# Side-chain changes in a nanobody designed against ribosomal protein L29

A helical tyrosine, with aliphatic and charged side chains for neighbours, marks the site considered here on the target, 50S ribosomal protein L29 from Candidatus Blackburnbacteria. All structures are predicted, and every judgement of binding is computed from their interfaces rather than measured.

Target sequence: MQELQKLSKEEKIKDLLQKREDTIAKIKELYKNFRGVSHENSSAEIKQVRIKVLEGFVDSLNKELISLGYTFKGRR

Starting nanobody (the binder): QVQLAESGGGLVQPGGSLRLSCSASGGTSYILEMGWYRQAPGKQRELVASIGDSLSDDTNYADSVKGRFTISRDNVEKRVYLEMNNLKPEDTAVYYCNAVAHAKDYWGQGTQVTVSS

Structure prediction before any mutation:
């Protein structure tokens, strides 16, 4: 019973990490398209709002991962 | 609104070391990229080092600092560090913290690093 719960927790962490990677990829793609195009404020504002929403989602995923015991390593 | 605060600059002799620190505040959102730029008198601001998300190895270094400087990042605390070793007079500049978020670049006020014998 406890071993199955541990595996479920680890699988949940894996799933959240995959969602996190997918979301970051969407943010990177929006930045690429945003930076490559000089446009009117309305188009830039829509993309900026989309980026902010996705950034908020990553932040929520980070918090959930931490609550499940995941530790983010420092990077070089 | 992302606000950046640098610390750790100063005066050192050639061959010395410094560790710069920068923290981001004013928002709880994810920051895609953080880094350090520098500007010496009469020169343009140039990239020193940048680092992306904690789960990717997206690091970049200026050729002139490779092997001497190390950038690191704490996504939870939204902090970035620059460990500067074997400093040279050519490293003398104002060092600026940078963060990429909300489709914008944010900048700190800068911290002076002076390498002089």
């Amino acid at each position: 019973m406890q071993e199955l719960q541990k595996l479920s927790k680890e699988e949940k962490i894996k799933d959240l990490l995959q969602k996190r990677e997918d979301t970051i990829a969407k943010i990177k793609e929006l930045y690429k398209n945003f930076r490559g195009v000089s446009h009117e404020n309305s188009s830039a504002e829509i993309k900026q709002v989309r980026i902010k929403v996705l950034e908020g989602f990553v932040d929520s995923l980070n918090k959930e991962l931490i609550s499940l015991g995941y530790t983010f390593k420092g990077r070089r | 609104q992302v606000q950046l605060a640098e610390s750790g600059g100063g005066l050192v002799q050639p061959g010395g070391s410094l560790r710069l620190s920068c923290s981001a505040s004013g928002g709880t959102s994810y920051i895609l990229e953080m880094g350090w730029y520098r500007q010496a008198p009469g020169k343009q601001r140039e990239l020193v080092a940048s680092i992306g998300d904690s789960l990717s190895d997206d690091t970049n270094y200026a050729d002139s600092v490779k092997g001497r400087f190390t950038i690191s990042r704490d996504n939870v605390e939204k902090r970035v560090y620059l460990e500067m070793n074997n400093l040279k007079p050519e490293d003398t500049a104002v060092y600026y913290c940078n963060a990429v978020a909300h489709a914008k670049d944010y900048w700190g006020q800068g911290t002076q690093v002076t390498v002089s014998s």

## Trial 1: Y30S+D53Y

Binder Tyr30 rests against target Ile24, Ile27, Glu55 and Val58, while binder Asp53 forms a salt bridge with target Arg20. With Y30S+D53Y, the predicted association deteriorates. No reliable pose emerges, and losing either the ring or the charge could be responsible.

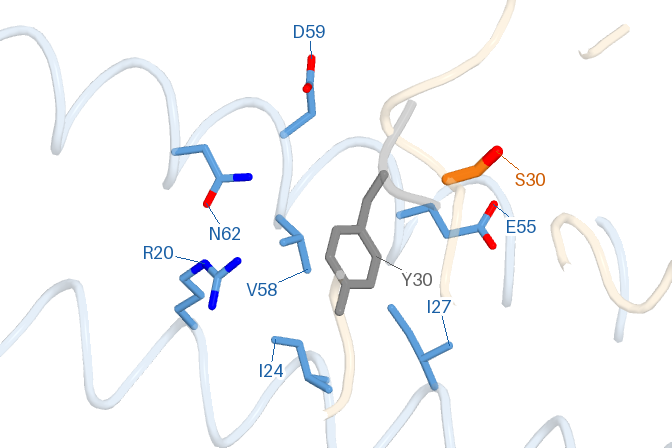
Y30S overlaid on the earlier pose, with the old side chain gray, the new one orange and target residues, including Ile24 and Val58, blue. The close-ups each come from a single predicted structure, whose polar contacts are dashed; some don't hold up in repeat predictions, and the text doesn't count them.

## Trial 2: S29G

Binder Ser29 only grazes target Glu55 and Asp59. S29G is predicted to help binding and is carried forward. Gly29 makes little contact, but binder His102 gains a hydrogen bond to target Glu55, while some packing on target Ile24 and Ile27 is lost. Glycine may let the first binding loop, CDR1, settle differently.

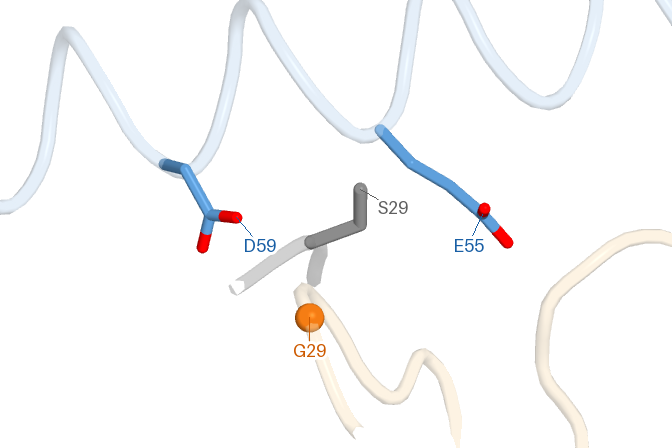
S29G beside target Glu55 and Asp59.

## Trial 3: L32F+S56D+A101Q

Binder Leu32 lies against target Ile27, Lys28 and Tyr31; Ser56 brushes target Glu21, and Ala101 target Tyr31 and Glu55. The L32F+S56D+A101Q variant is predicted to bind more tightly than the best design so far, and all three changes are kept. Phe32 retains leucine's partners, Gln101 stays peripheral, and Asp56 sits near the like charge of target Glu21. The ring may fill its patch better, although no change is isolated.

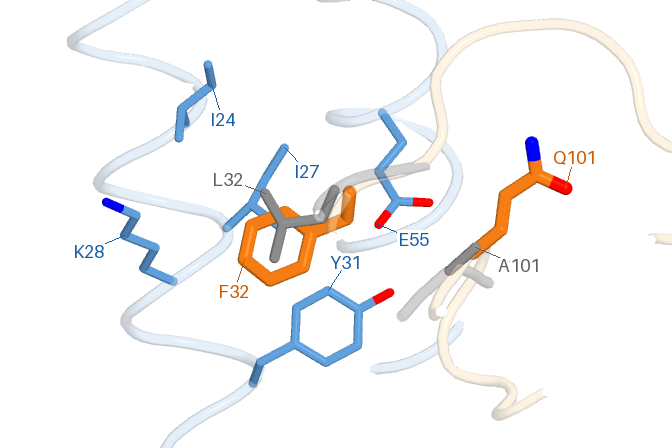
L32F and A101Q with target Ile27, Lys28, Tyr31 and Glu55.

## Trial 4: G29R+D58E

Binder Gly29 skims target Asp59, and binder Asp58 pairs with target Lys28. For modelled binding, G29R+D58E is very harmful. The pose is uncertain; arginine may crowd the loop, or the longer glutamate may misplace the charge.

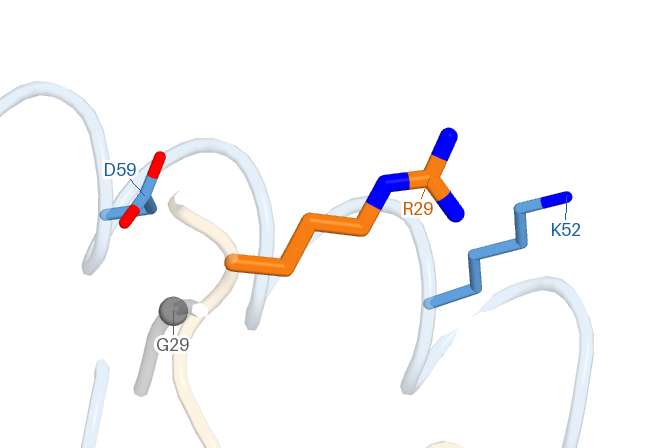
G29R with target Lys52 and Asp59.

## Trial 5: Y30D+L55V

Binder Tyr30 now contacts target Ile24, Glu55, Val58 and Asp59, and binder Leu55 meets target Leu17 and Glu21. With Y30D+L55V, the computed association deteriorates sharply, leaving no dependable pose. A carboxylate in place of the ring would plausibly repel target Glu55 and Asp59, though valine may contribute.

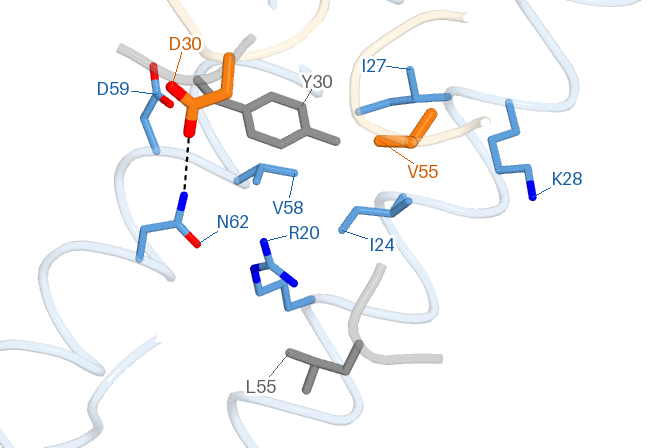
Y30D and L55V with target Ile24, Val58 and Asp59.

## Trial 6: Y30N+F32L+H102G

Binder Tyr30 and Phe32 cover the patches around target Val58 and Ile27. Binder His102, in CDR3, leans on target Lys52 and Glu55 and makes backbone hydrogen bonds with target Tyr31 and Glu55. Y30N+F32L+H102G is predicted to hinder binding severely. No pose is credible, and with three rings removed together the loss cannot be apportioned.

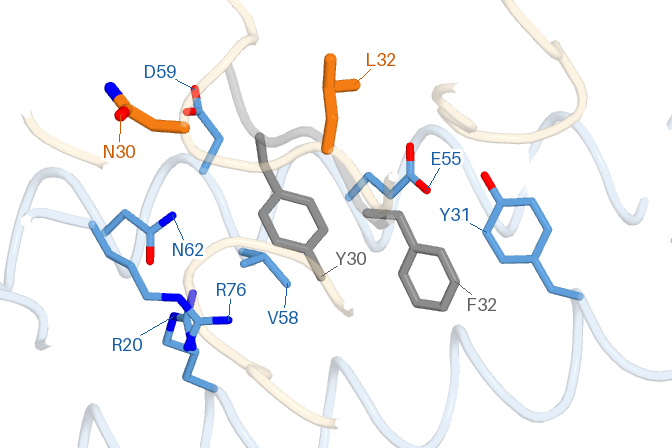
Y30N and F32L overlaid on the earlier pose, with target Tyr31, Glu55 and Val58.

## Trial 7: H102G

H102G alone removes the binder imidazole lying against target Lys52 and Glu55. This variant is expected to bind far less tightly than the best design so far. It cannot be placed reliably, suggesting that in this design histidine's packing or its more restricted backbone steadies CDR3.

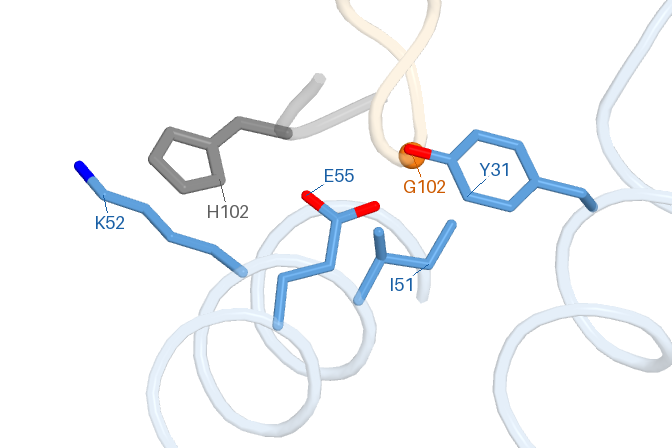
H102G overlaid on the earlier pose, with target Tyr31, Lys52 and Glu55.

## Trial 8: Y30T+L55P

Binder Tyr30 spans target Ile24 and Val58, while binder Leu55 has a backbone hydrogen bond with target Glu21. For predicted binding, Y30T+L55P is very damaging, and the pose is unresolved. Threonine may lack the necessary reach, and proline, which has no amide hydrogen, may disturb CDR2.

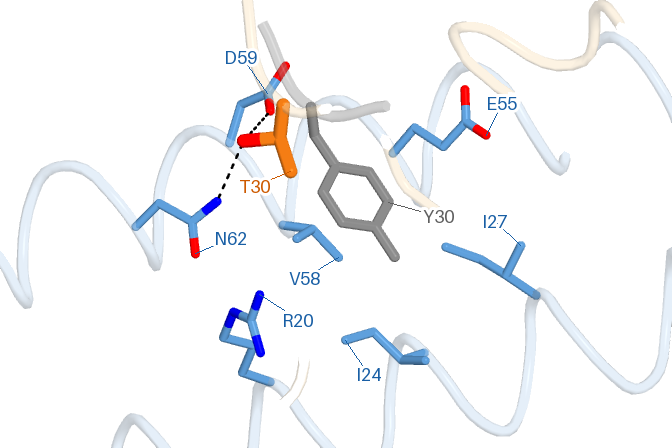
Y30T with target Ile24, Glu55 and Val58.

## Trial 9: F32V+D53G

Binder Phe32 touches target Ile27, Lys28 and Tyr31, and binder Asp53 pairs with target Arg20. With F32V+D53G, the modelled association weakens. Val32 no longer reaches Lys28, and Gly53 keeps a backbone hydrogen bond to Arg20 but loses the salt bridge. New hydrogen bonds from binder Tyr30 apparently do not compensate.

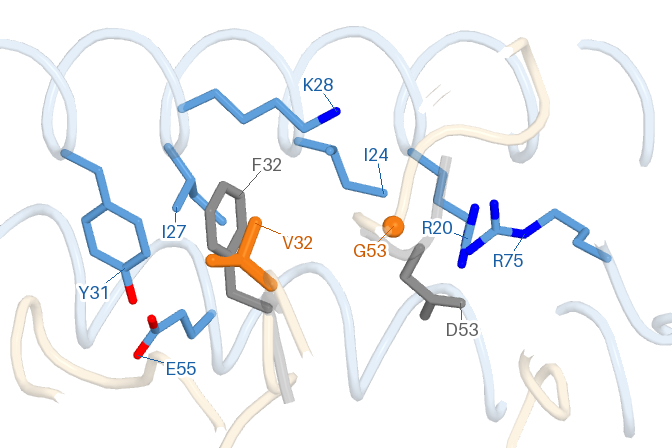
F32V and D53G with target Arg20, Ile27, Lys28 and Tyr31.

## Trial 10: Y30I

Binder Tyr30 lies across target Ile24, Glu55, Val58 and Asp59. Y30I is predicted to hinder binding greatly. Isoleucine keeps the other partners but loses Ile24, which suggests that hydrophobicity is insufficient without the ring's length and shape.

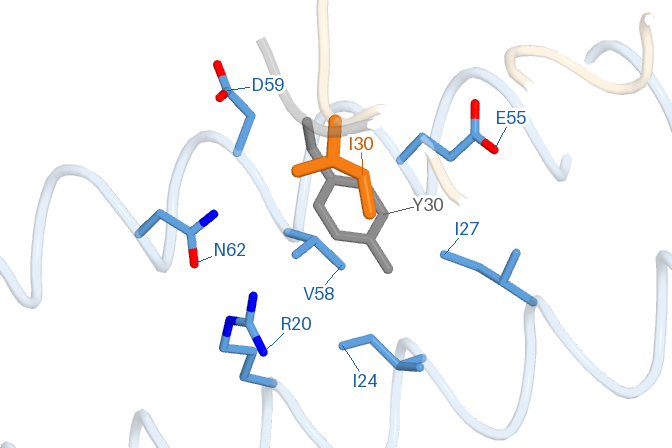
Y30I with target Ile24, Glu55, Val58 and Asp59.

## Trial 11: G29S+V100L

Binder Gly29 scarcely meets target Asp59, and binder Val100 rests on target Tyr31. The G29S+V100L variant is computed to bind much less tightly than the best design so far, with no trustworthy pose. Restoring serine reverses an earlier gain, which probably explains part of the decline.

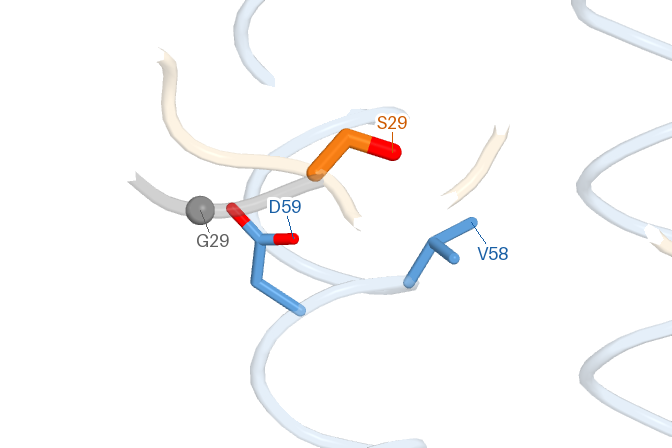
G29S with target Val58 and Asp59.

## Trial 12: H102G+A103G

Binder His102 contacts target Lys52 and Glu55, and binder Ala103 nestles among target Phe34, Gln48 and Ile51. For computed binding, H102G+A103G is very harmful. No clear pose results; consecutive glycines would remove packing and may loosen CDR3.

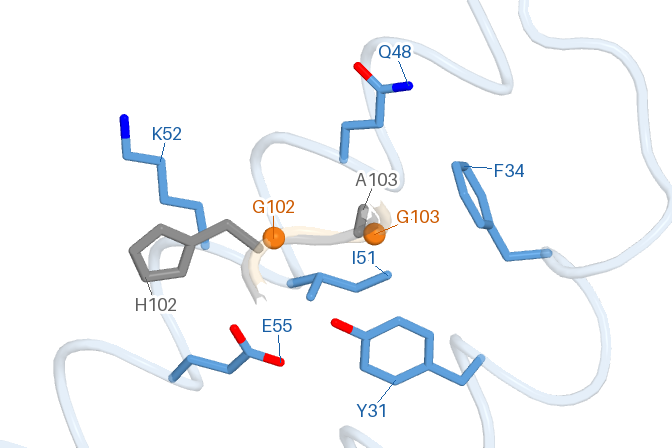
H102G and A103G overlaid on the earlier pose, with target Phe34, Gln48, Ile51 and Lys52.

## Trial 13: Q101F

Binder Gln101 lightly touches target Tyr31 and Glu55. With Q101F, the predicted association deteriorates markedly, and the pose becomes unreliable. Such faint contacts do not explain the result, although a rigid ring may not fit here.

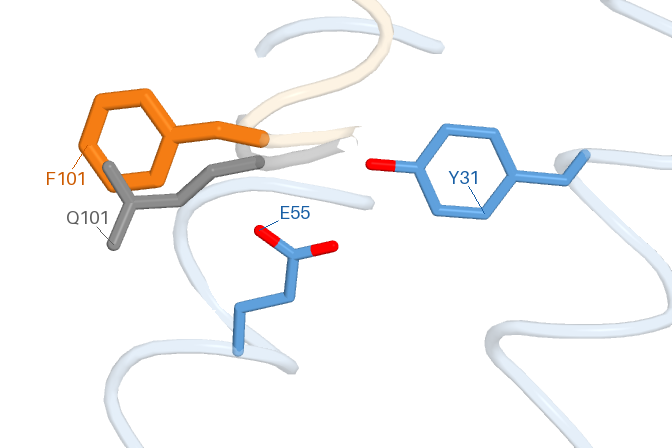
Q101F overlaid on the earlier pose, with target Tyr31 and Glu55.

## Trial 14: S54R+L55F+Q101L

Binder Ser54 grazes target Arg20, Glu21, Ile24 and Lys28; binder Leu55 meets target Leu17 and Glu21, and Gln101 is marginal. S54R+L55F+Q101L is expected to hinder binding severely. Without a dependable pose, crowding or repulsion between the new arginine and the target's basic residues remains conjecture.

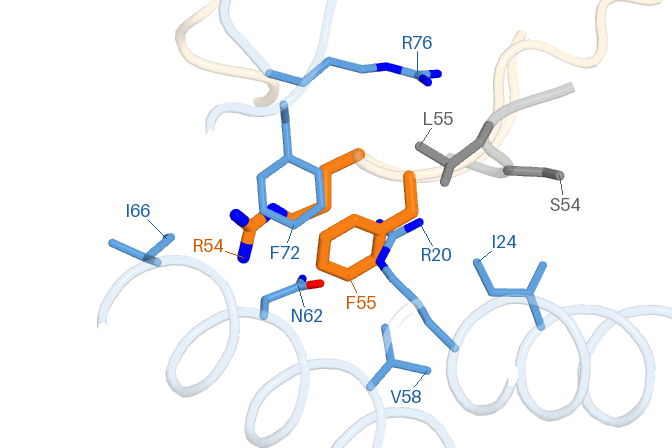
L55F and S54R overlaid on the earlier pose, with target Arg20, Ile24 and Phe72.

## Trial 15: D53E+V100L

Binder Asp53 pairs with target Arg20, and binder Val100 contacts target Tyr31. The D53E+V100L variant is predicted to bind more tightly than the best design so far, and both changes are kept. Glu53 preserves the salt bridge and makes a backbone hydrogen bond with target Arg75, while Leu100 reaches target Phe34 as well as Tyr31. Added length may help at either position, although leucine also appeared in the unfavorable trial 11.

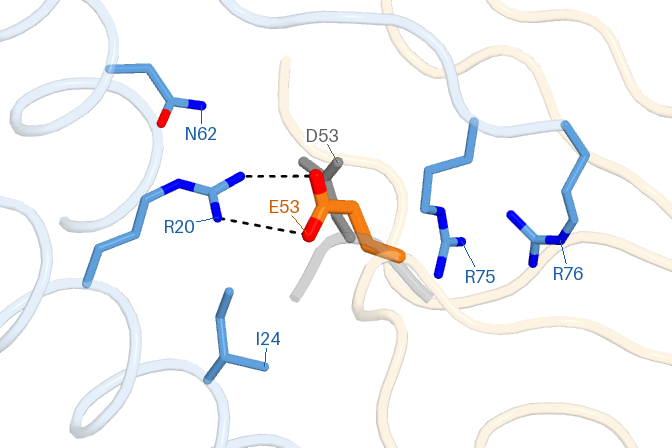
D53E with target Arg20 and Arg75.

## Trial 16: F32W+D58P

Binder Phe32 sits on target Ile27, Lys28 and Tyr31, while binder Asp58 now only brushes target Arg75. For modelled binding, F32W+D58P is very detrimental. The binder has no settled placement, perhaps through the indole's bulk or proline's backbone constraint.

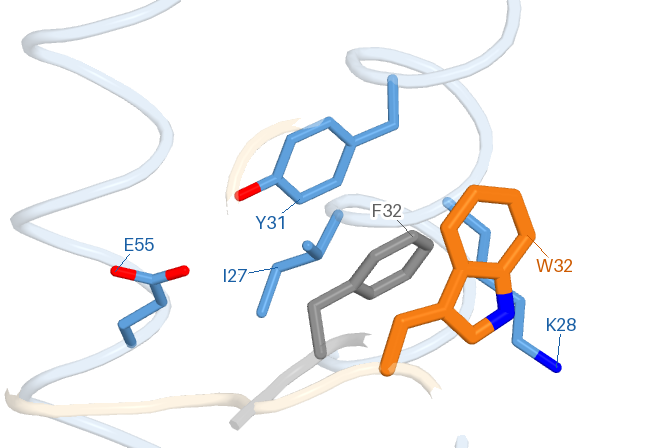
F32W with target Ile27, Lys28 and Tyr31.

## Trial 17: F32W

F32W alone enlarges the binder ring on that same patch. The computed association deteriorates steeply. Trp32 keeps phenylalanine's partners and adds target Ile24, but binder Tyr30 trades its backbone hydrogen bond with target Asp59 for one with Glu55. The larger ring may therefore displace its own loop.

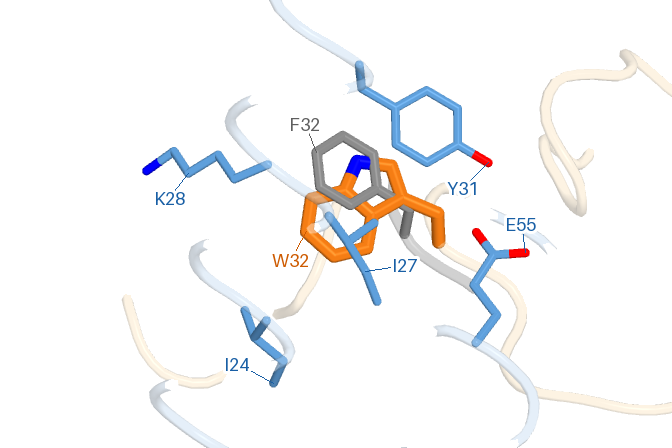
F32W with target Ile24, Ile27, Lys28 and Tyr31.

## Trial 18: Y30T+E33L+I51G

Binder Tyr30 covers target Ile24, Glu55 and Val58, binder Glu33 pairs with target Arg35, and binder Ile51 skims target Arg75. Y30T+E33L+I51G is predicted to hinder binding greatly. Thr30 hydrogen-bonds to target Asp59, Leu33 exchanges the salt bridge for contact with target Tyr31, and Gly51 has no steady partner. The pose shifts, with binder Phe32 taking up the tyrosine's former contacts, possibly filling the vacated space.

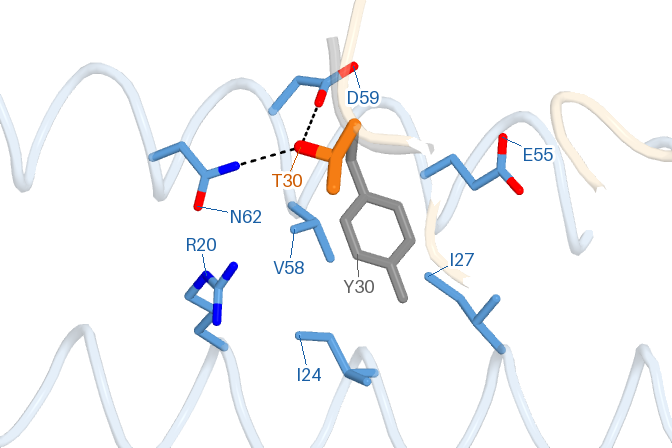
Y30T with target Ile24, Val58 and Asp59.

## Trial 19: H102G

Binder His102 still leans on target Lys52 and Glu55, now in a design carrying Glu53 and Leu100. The H102G variant is predicted to bind about as tightly as the best design so far, and is not adopted. Gly102 keeps the backbone hydrogen bonds with target Tyr31 and Glu55, though binder Ser54 loses its bond to target Arg75. The contrast with trial 7 suggests that D53E+V100L makes the imidazole dispensable.

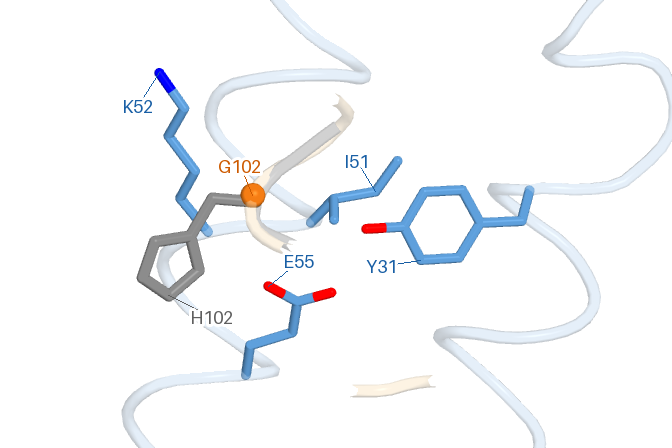
H102G with target Tyr31, Lys52 and Glu55.

## S29G+L32F+D53E+S56D+V100L+A101Q

The best design overall comes from trial 15. Its predicted binding is far better than that of the start, and its interface is modelled with moderate confidence.

Final sequence: QVQLAESGGGLVQPGGSLRLSCSASGGTGYIFEMGWYRQAPGKQRELVASIGESLDDDTNYADSVKGRFTISRDNVEKRVYLEMNNLKPEDTAVYYCNALQHAKDYWGQGTQVTVSS

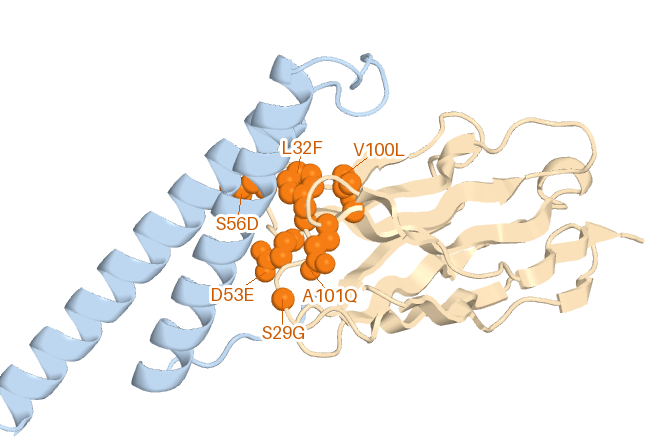
The whole final complex, with the target pale blue, the binder pale orange and side chains that differ from the start as orange spheres.

The predictions favor two aromatic binder residues in CDR1: tyrosine at 30, across target Ile24, Glu55 and Val58, and phenylalanine at 32, against target Ile27, Lys28 and Tyr31, with glycine nearby at 29. They also favor acidic binder residues at 33 and 53, facing target Arg35 and Arg20, although neither is tested alone. In CDR3, the preferred design places Leu100 and Ala103 against target Phe34, while the backbone at 102 and 103 hydrogen-bonds with target Tyr31.

The same predictions argue against smaller residues at binder position 30, tryptophan at 32 and phenylalanine at 101. Glycine at 102 is tolerated only in the design with Glu53 and Leu100, so histidine remains the safer choice.